Substitutions in a nanobody against a Fido domain-containing protein

The target is a Fido domain-containing protein from Elsinoe.

Target sequence: MATIRSTHFLTAANVQTLHRLIMGMEIPLSQPSMLSSACESPANLQHYTGETNKFQIASHLAEKVARNHPFQDGNKRTSLLAADVFLRLNGAHLSVGGSQAIDELANAQVNVVTGRWTGEELGKYYQKIGTH

Starting nanobody, numbered sequentially along the chain: QVQLVESGGGLVQAGGSLRLSCAASGLSFSIYAMGWFRQAPGKEREFVAAISVFDSTNYADSVKGRFTISRDNSKNTQYLQMNSLKPEDTAVYYCAARNRATASRGNDYDYWGQGTQVTVSS

In silico complex, binder last:
Amino acid sequence: MATIRSTHFLTAANVQTLHRLIMGMEIPLSQPSMLSSACESPANLQHYTGETNKFQIASHLAEKVARNHPFQDGNKRTSLLAADVFLRLNGAHLSVGGSQAIDELANAQVNVVTGRWTGEELGKYYQKIGTH
Amino acid sequence: QVQLVESGGGLVQAGGSLRLSCAASGLSFSIYAMGWFRQAPGKEREFVAAISVFDSTNYADSVKGRFTISRDNSKNTQYLQMNSLKPEDTAVYYCAARNRATASRGNDYDYWGQGTQVTVSS
Repeated sequence: MATIRSTHFLTAANVQTLHRLIMGMEIPLSQPSMLSSACESPANLQHYTGETNKFQIASHLAEKVARNHPFQDGNKRTSLLAADVFLRLNGAHLSVGGSQAIDELANAQVNVVTGRWTGEELGKYYQKIGTH
Repeated sequence: QVQLVESGGGLVQAGGSLRLSCAASGLSFSIYAMGWFRQAPGKEREFVAAISVFDSTNYADSVKGRFTISRDNSKNTQYLQMNSLKPEDTAVYYCAARNRATASRGNDYDYWGQGTQVTVSS
């Protein structure tokens, strides 16, 4: 029996929930439209470019949340969690088996935000360390 | 603080083999491009080999087919396997790390080791 599968995208509400869980409190959005834009961007990427690699879509989400800075604090941690939750909804995940792996992911995110890595390179890195 | 420490150098006869190691502390080389360079007395430092974050490798023409760069993420260490050594391979060998996903043939690496001597006798 064949299963037809589509990509499951996170909503702004989903990402706000992840942010609240990370922060342990409600921290107001500094730019609500920046969160909406970040959360819509992965589906737009897939629609306009035909991208089907879920690790590339996940890294695009992470990049947009981090760059758009929709929250007053916690944007980097939220972007990493959002990427991992997106992957898990779509049959994969990032392998974070210790503090070194978490530090490596955080540093890769900083590399993208500072322009040392491209978003495509972050997606290749996610695929290298990811698990189906 | 970042340190790169080379080991495995020494004296070897022409045609022999050595494996150089570069152990890192203060960084995780899984997210750094890594390279090996060498410098003979009185000469400029020259590129030998490099490996990207994605395991793409690049070699100087003079070592292609004889040297192999690799890494072991679990040990935070990279290696240069040097086979069929020639007297002209005599140099101090330096490990380097670059905070980019791609490697470089140039000197634009962020961290460098202190070097290990390789001497190849006739």

Every verdict on binding here is computed from predicted structures, and neither the structures nor the outcomes are measured.

Q: In the starting nanobody, Phe54 rests against target Glu121, Lys124 and Tyr125. Binder Asn99 hydrogen-bonds to target Asn111 and, like its neighbour Arg100, touches target Arg116. What does p.Phe54Asn + p.Asn99Asp + p.Arg100Tyr do?

A: It brings a large predicted loss, and the start remains the working design. The variant cannot be placed reliably on the target. Relieving the repulsion between the arginines may not repay the loss of the Phe54 ring, but the substitutions cannot be judged separately.

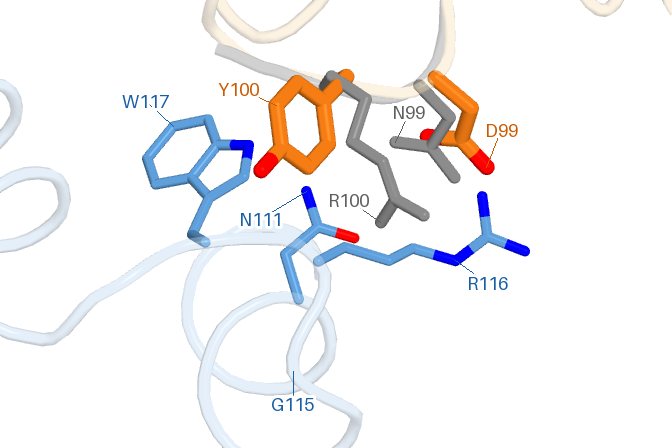
Close-up of p.Asn99Asp + p.Arg100Tyr laid onto the earlier pose, with old side chains gray, new ones orange, and target Asn111, Arg116 and Trp117 blue. The close-ups each come from a single predicted structure, whose polar contacts are dashed; a bond that most other predictions lack is treated as absent in the text.

Q: Binder Ser28 hydrogen-bonds to target Glu104, while binder Arg100 leans on target Arg116 and binder Asp110 grazes it. How does p.Ser28Asn + p.Arg100Lys + p.Asp110Ile fare?

A: This variant is a far poorer predicted binder and is dropped. Lysine preserves the positive charge, but without a dependable model of the complex, the cause stays open.

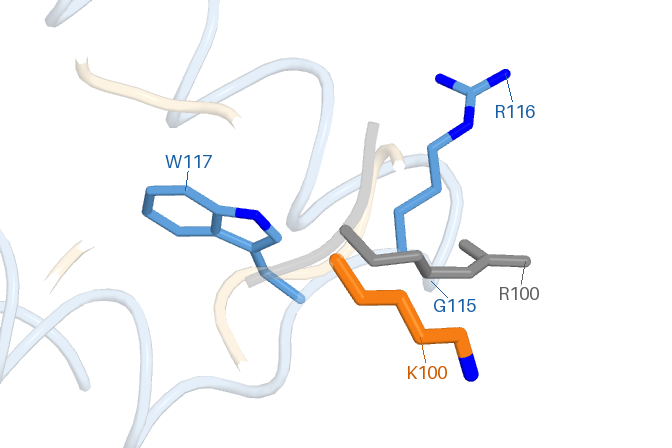
The substitution p.Arg100Lys beside target Gly115, Arg116 and Trp117.

Q: What about p.Ser28Gly alone, which removes the binder side chain lying against target Glu104?

A: It is predicted to be helpful, and Gly28 enters the working design. The glycine only brushes Glu104, but new hydrogen bonds join binder Ser30 to target Tyr125 and binder framework residue Asn76 to target Gln100. A smaller, more flexible residue probably lets the first binding loop, CDR1, settle better against the target's helices.

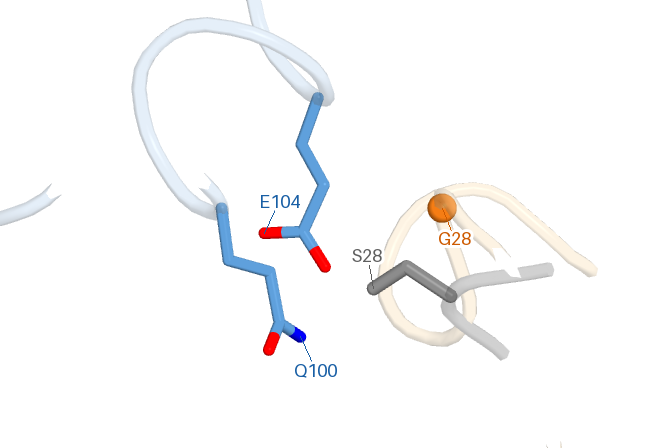
The substitution p.Ser28Gly with target Gln100 and Glu104.

Q: Binder Ser30 now hydrogen-bonds to target Glu104 and Tyr125. Binder Val53 sits against target Trp117 and Tyr125, with a backbone hydrogen bond to Lys128. What follows from p.Ser30Pro + p.Val53Ile?

A: The pair is predicted to impair binding severely and is not kept. No trustworthy pose emerges. Proline removes a hydroxyl and the backbone NH, while isoleucine adds bulk beside aromatic rings, so either could be responsible.

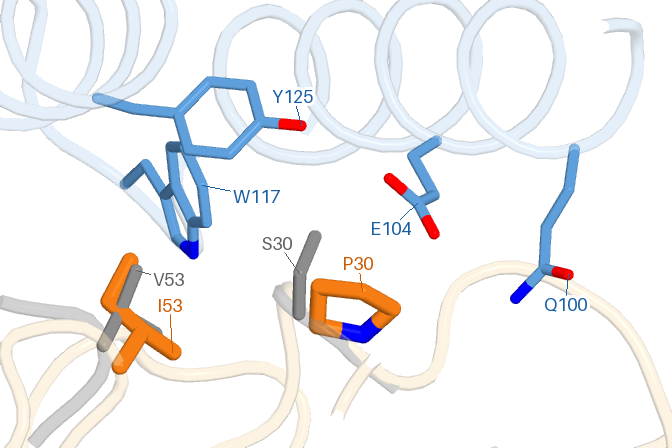
The substitutions p.Ser30Pro + p.Val53Ile near target Glu104, Trp117 and Tyr125.

Q: Binder Ile31 contacts target Glu104, Asn107, Trp117 and Tyr125. Binder Gly28 skims that glutamate, and binder Val53 shares those aromatic rings. What happens with p.Gly28Ala + p.Ile31Thr + p.Val53Pro?

A: A much weaker binder is expected, so the working design stands. Ala28 meets target Asn107, Thr31 lies against target Asn107, Ala108 and Trp117, and Pro53 retains target Trp117 and Lys128. Positions 31 and 53 both lose Tyr125, but contacts appear elsewhere, and the balance does not readily explain so large a loss.

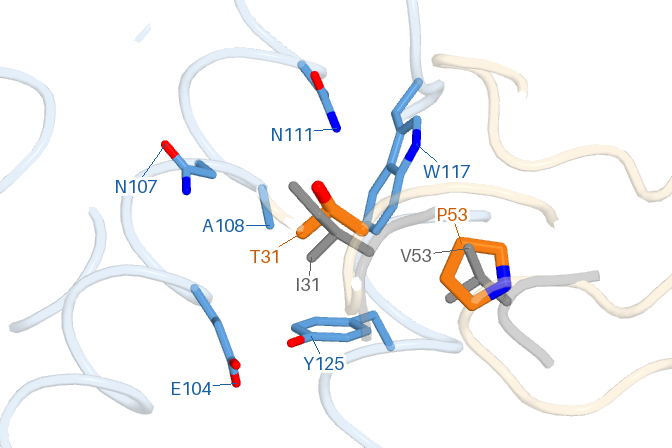
The substitutions p.Ile31Thr + p.Val53Pro among target Asn107, Ala108, Trp117 and Tyr125.

Q: Binder Ser30 bonds to target Glu104 and Tyr125, binder Ile31 offers target Asn107 only a nonpolar surface, and binder Asn99 bonds to target Asn111. What comes of p.Ser30Gly + p.Ile31Thr + p.Asn99Gln?

A: The result is a predicted gain, and all three are carried forward. Gly30 hydrogen-bonds to target Glu104 through its backbone. Thr31 hydrogen-bonds to target Asn107 while touching Glu104, Trp117 and Tyr125, and Gln99 lies along target Arg116 with a backbone bond to Trp117. Binder Leu27 also reaches target Asp103 and binder Asn73 bonds to target Gln100, though binder Arg100 eases off Arg116. Better-matched polar groups plausibly help, but no single substitution can claim the credit.

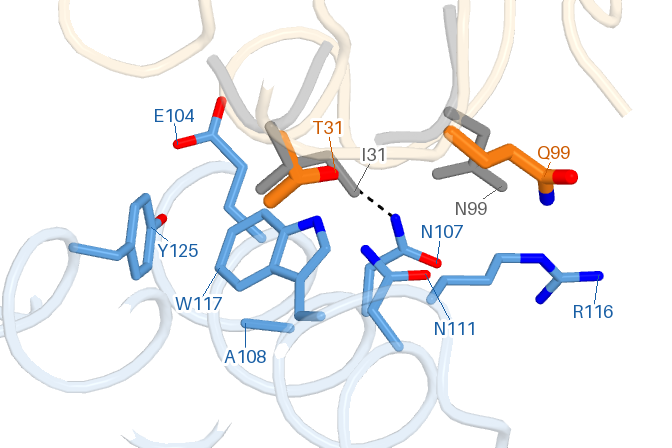
The substitutions p.Ile31Thr + p.Asn99Gln with target Glu104, Asn107, Asn111, Arg116 and Trp117.

Q: Binder Tyr32 makes only glancing contact with target Asn107. What is the effect of p.Tyr32His?

A: It is predicted to be harmful, and tyrosine stays. His32 touches Asn107 just as lightly, yet binder Leu27 loses target Asp103, and binder Asn76 loses its bond to target Gln100. This suggests that the larger ring supports the loop's shape and so influences distant contacts.

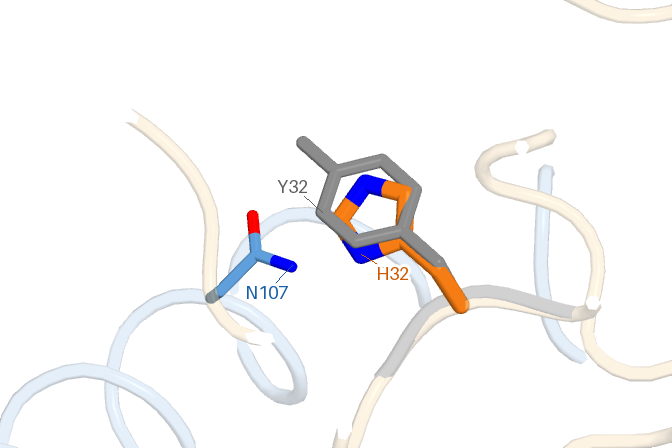
The substitution p.Tyr32His next to target Asn107.

Q: Binder Gly30 bonds to target Glu104, binder Phe54 covers target Glu121, Lys124 and Tyr125, and binder Ala101 nestles against target Trp117 and Glu121. How does p.Gly30Tyr + p.Phe54Arg + p.Ala101Pro compare?

A: Predicted binding falls steeply, and the variant is set aside with its placement uncertain. Arginine might pair with Glu121, but it also brings positive charge toward Lys124. Crowding by tyrosine or a loop stiffened by proline could equally contribute.

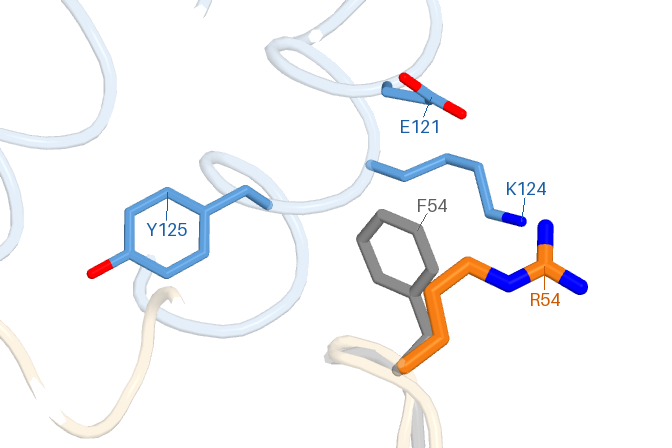
The substitution p.Phe54Arg laid onto the earlier pose, with target Glu121, Lys124 and Tyr125.

Q: In the binder's CDR2 loop, Val53 touches target Trp117 and Tyr125, and Asp55 forms a salt bridge with target Lys128. What does p.Val53Trp + p.Asp55Pro yield?

A: It yields a far poorer predicted binder with no settled pose, and neither change is kept. Tryptophan may be too large for the site, and proline cannot supply the charge that pairs with Lys128.

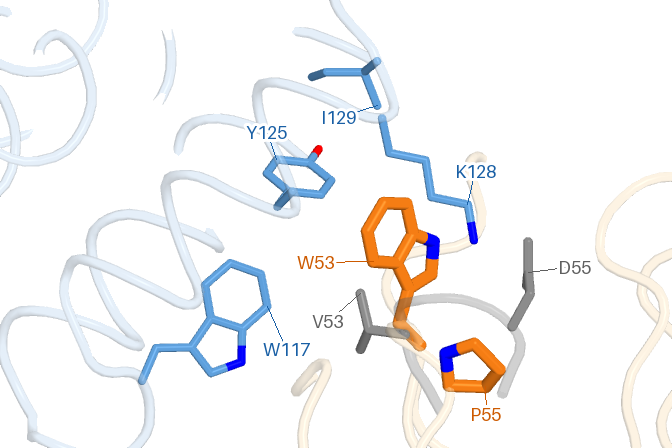
The substitutions p.Val53Trp + p.Asp55Pro near target Trp117, Tyr125 and Lys128.

Q: Binder Thr31 hydrogen-bonds to target Asn107 and, with binder Val53, lies against target Trp117 and Tyr125. Where does p.Thr31His + p.Val53Thr lead?

A: To a large predicted loss, leaving the working design unchanged. The modelled complex is too uncertain to read. Histidine may not fit where threonine does, and Thr53, though shaped like valine, would put a hydroxyl against largely nonpolar rings.

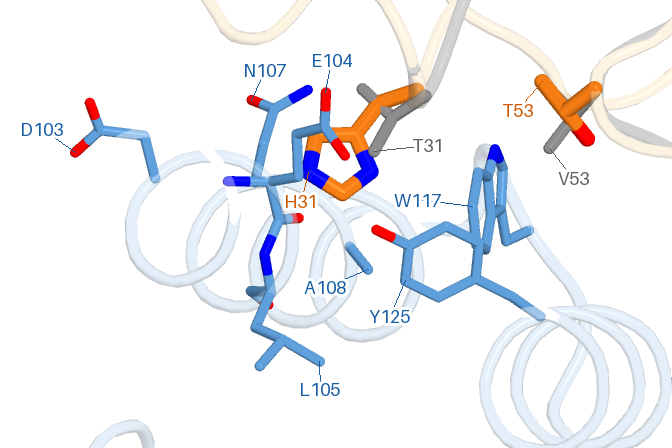
The substitutions p.Thr31His + p.Val53Thr laid onto the earlier pose, with target Asn107, Trp117 and Tyr125.

Q: Binder Gly30, Thr31 and Val53 together span target Glu104, Asn107, Trp117 and Tyr125. What should we expect of p.Gly30Arg + p.Thr31His + p.Val53Tyr?

A: The combination is predicted to be very harmful and is discarded, again without a credible pose. Arginine could in principle pair with Glu104, but every substitution here adds bulk, so crowding is a reasonable guess.

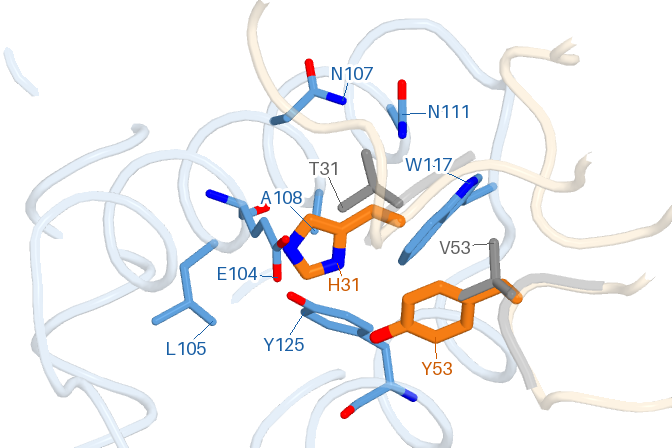
The substitutions p.Thr31His + p.Val53Tyr laid onto the earlier pose, with target Glu104, Asn107, Trp117 and Tyr125.

Q: Binder Gly28 brushes target Glu104 and Asn107, binder Phe29 just reaches that glutamate, and binder Gln99 engages target Arg116 and Trp117. What does p.Gly28Arg + p.Phe29Leu + p.Gln99Ser change?

A: The variant is expected to be a weaker binder and is not adopted. Arg28 lies against target Gln100 and Glu104, Leu29 makes no lasting contact, and Ser99 keeps the glutamine's partners. However, binder Gly30 and Asn76 lose their hydrogen bonds, binder Leu27 leaves target Asp103, and binder Arg71 nears the like-charged target Lys128. The changes in CDR1 may have shifted the loop.

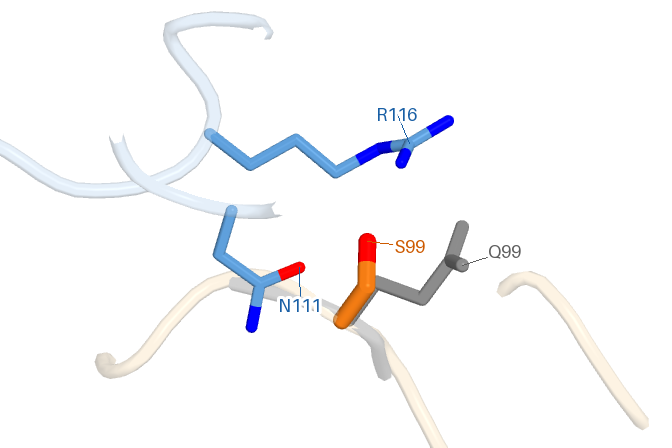
The substitution p.Gln99Ser with target Asn111 and Arg116.

Q: Binder Gly28 still skims target Glu104 and Asn107, and binder Val53 still rests on target Trp117 and Tyr125. How does p.Gly28Ala + p.Val53Pro do here?

A: It is predicted to improve binding and becomes the working design. Ala28 fits against Glu104 and Asn107, while Pro53 gives up Tyr125 but keeps Trp117 and the backbone bond to target Lys128. Binder Asp55 settles against Lys128 and binder Arg100 against target Arg116, although binder Leu27 loses target Asp103 and binder Arg71 approaches Lys128. Alanine may fill a small gap, and proline may steady CDR2. Both were part of a large predicted loss alongside binder Ser30, Thr31 and Asn99, so their value apparently depends on Gly30, Gln99 or both.

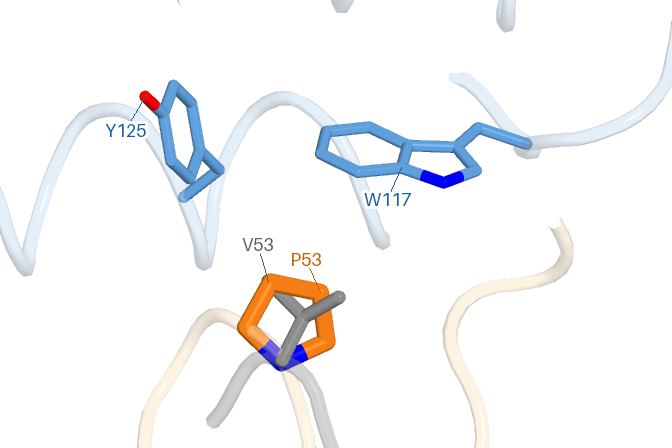
The substitution p.Val53Pro beside target Trp117 and Tyr125.

Q: In the binder's CDR3 loop, Arg100 touches target Arg116 and hydrogen-bonds to the backbone of target Gly115. Binder Ala101 meets target Trp117 and Glu121. What about p.Arg100Trp + p.Ala101Asn?

A: The predicted loss is large, and both old residues stay. Trp100 keeps Arg116 but lacks the Gly115 bond, and Asn101 bonds to Glu121 but leaves Trp117. Binder Phe54 picks up contact with Trp117, while binder Gln99 loses its backbone bond there. The hold on this target loop seems to matter more than the added bond to Glu121.

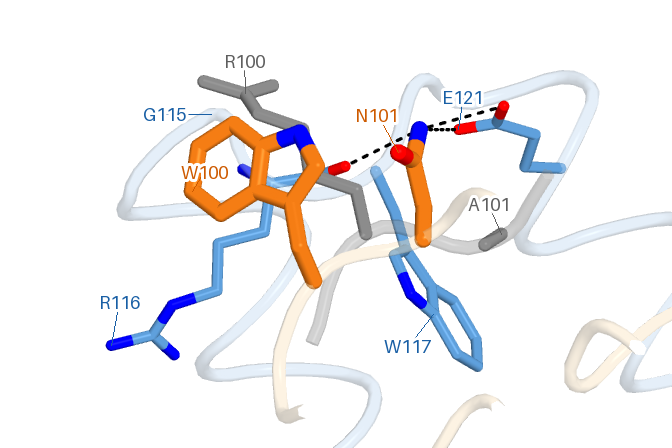
The substitutions p.Arg100Trp + p.Ala101Asn with target Gly115, Arg116, Trp117 and Glu121.

Q: Binder Ser56 and Ala103 have no consistent partner, and binder Thr102 only grazes target Glu121. What results from p.Ser56Asp + p.Thr102Glu + p.Ala103Pro?

A: The set is predicted to be harmless but offers no clear gain, so it is not carried forward. Asp56 just reaches target Lys124, Glu102 and Pro103 make no steady contact, and binder Phe54 gains target Trp117. These positions are probably too peripheral to matter much.

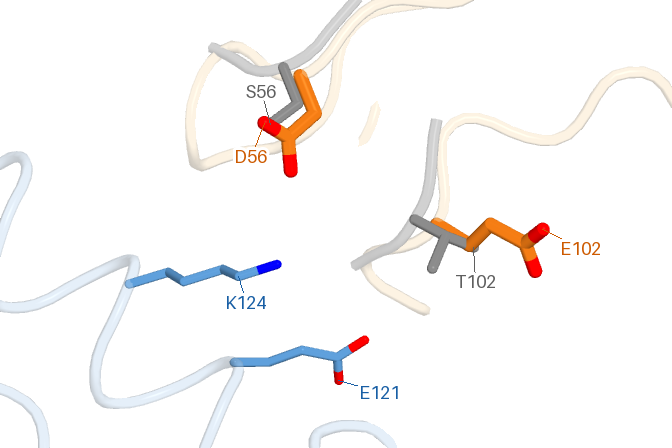
The substitutions p.Ser56Asp + p.Thr102Glu near target Glu121 and Lys124.

Q: Binder Pro53 contacts target Trp117 and Lys128, and binder Gln99 now hydrogen-bonds to target Arg116 as well as Trp117. What happens on restoring the starting residues with p.Pro53Val + p.Gln99Asn?

A: That gives a poorer predicted binder, and the working design holds. Val53 keeps the proline's partners, but Asn99 trades Arg116 and Trp117 for target Asn111. Binder Thr31 also loses target Ala108, and binder Asp55 sits less snugly on Lys128. The contacts hint that glutamine suits the target loop better, though the two changes are not separated.

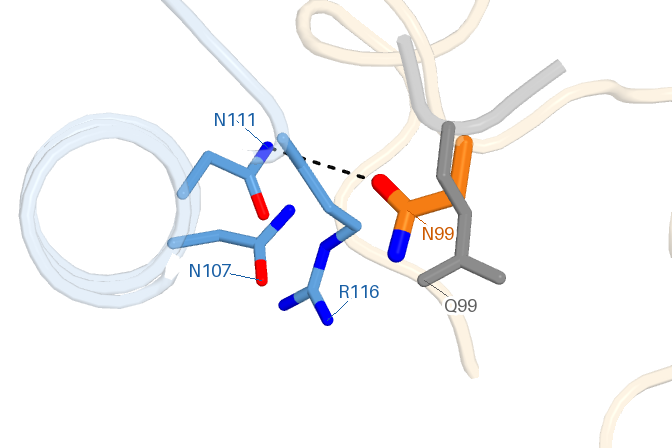
The substitution p.Gln99Asn with target Asn107, Asn111 and Arg116.

Q: The ring of binder Pro53 lies against target Trp117, and its backbone bonds to target Lys128. What does p.Pro53Met do by itself?

A: It is predicted to impair binding greatly, so proline stays. No convincing pose is found. Methionine is nonpolar like valine and proline, which suggests that its length is the difficulty, in keeping with the losses in variants carrying isoleucine, tyrosine or tryptophan here.

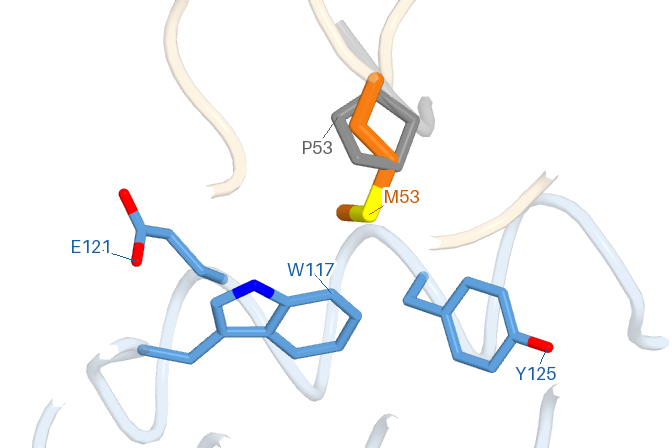
The substitution p.Pro53Met among target Trp117, Glu121 and Tyr125.

The best design overall carries p.Ser28Ala + p.Ser30Gly + p.Ile31Thr + p.Val53Pro + p.Asn99Gln. It is a far better predicted binder than the start, and its interface is modelled with confidence.

Final sequence: QVQLVESGGGLVQAGGSLRLSCAASGLAFGTYAMGWFRQAPGKEREFVAAISPFDSTNYADSVKGRFTISRDNSKNTQYLQMNSLKPEDTAVYYCAARQRATASRGNDYDYWGQGTQVTVSS

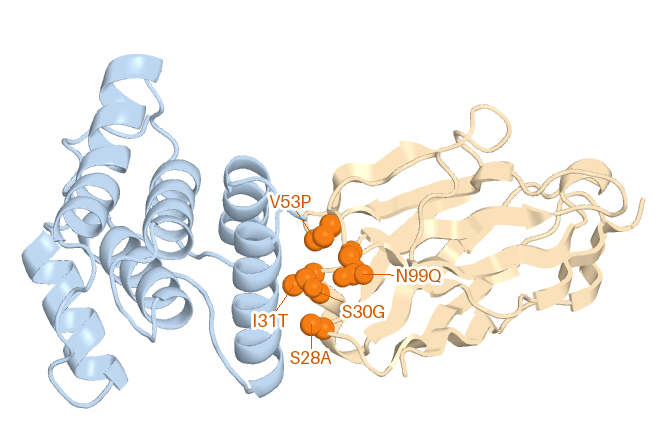
The whole final complex, with the target pale blue, the binder pale orange and the side chains that differ from the start as orange spheres.

Against the target helix bearing Glu104 and Asn107, the predictions favor small binder residues: alanine at 28, glycine at 30 and a hydrogen-bonding threonine at 31, with Tyr32 retained beside them. Binder framework residues Asn73 and Asn76 add bonds to target Gln100.

In CDR2, they favor a compact, nonpolar Pro53 on target Trp117, an aromatic Phe54 across target Glu121, Lys124 and Tyr125, and an acidic Asp55 for target Lys128. In CDR3, they favor long polar Gln99 and Arg100 and a small Ala101 along the target loop from Gly115 to Trp117. Most of these preferences come from combined substitutions and are best read as a set.

The predictions argue against bulk at binder positions 28, 30, 31 and especially 53, and against giving up the hydrogen bonds to the target loop, while positions 56, 102 and 103 appear to tolerate change.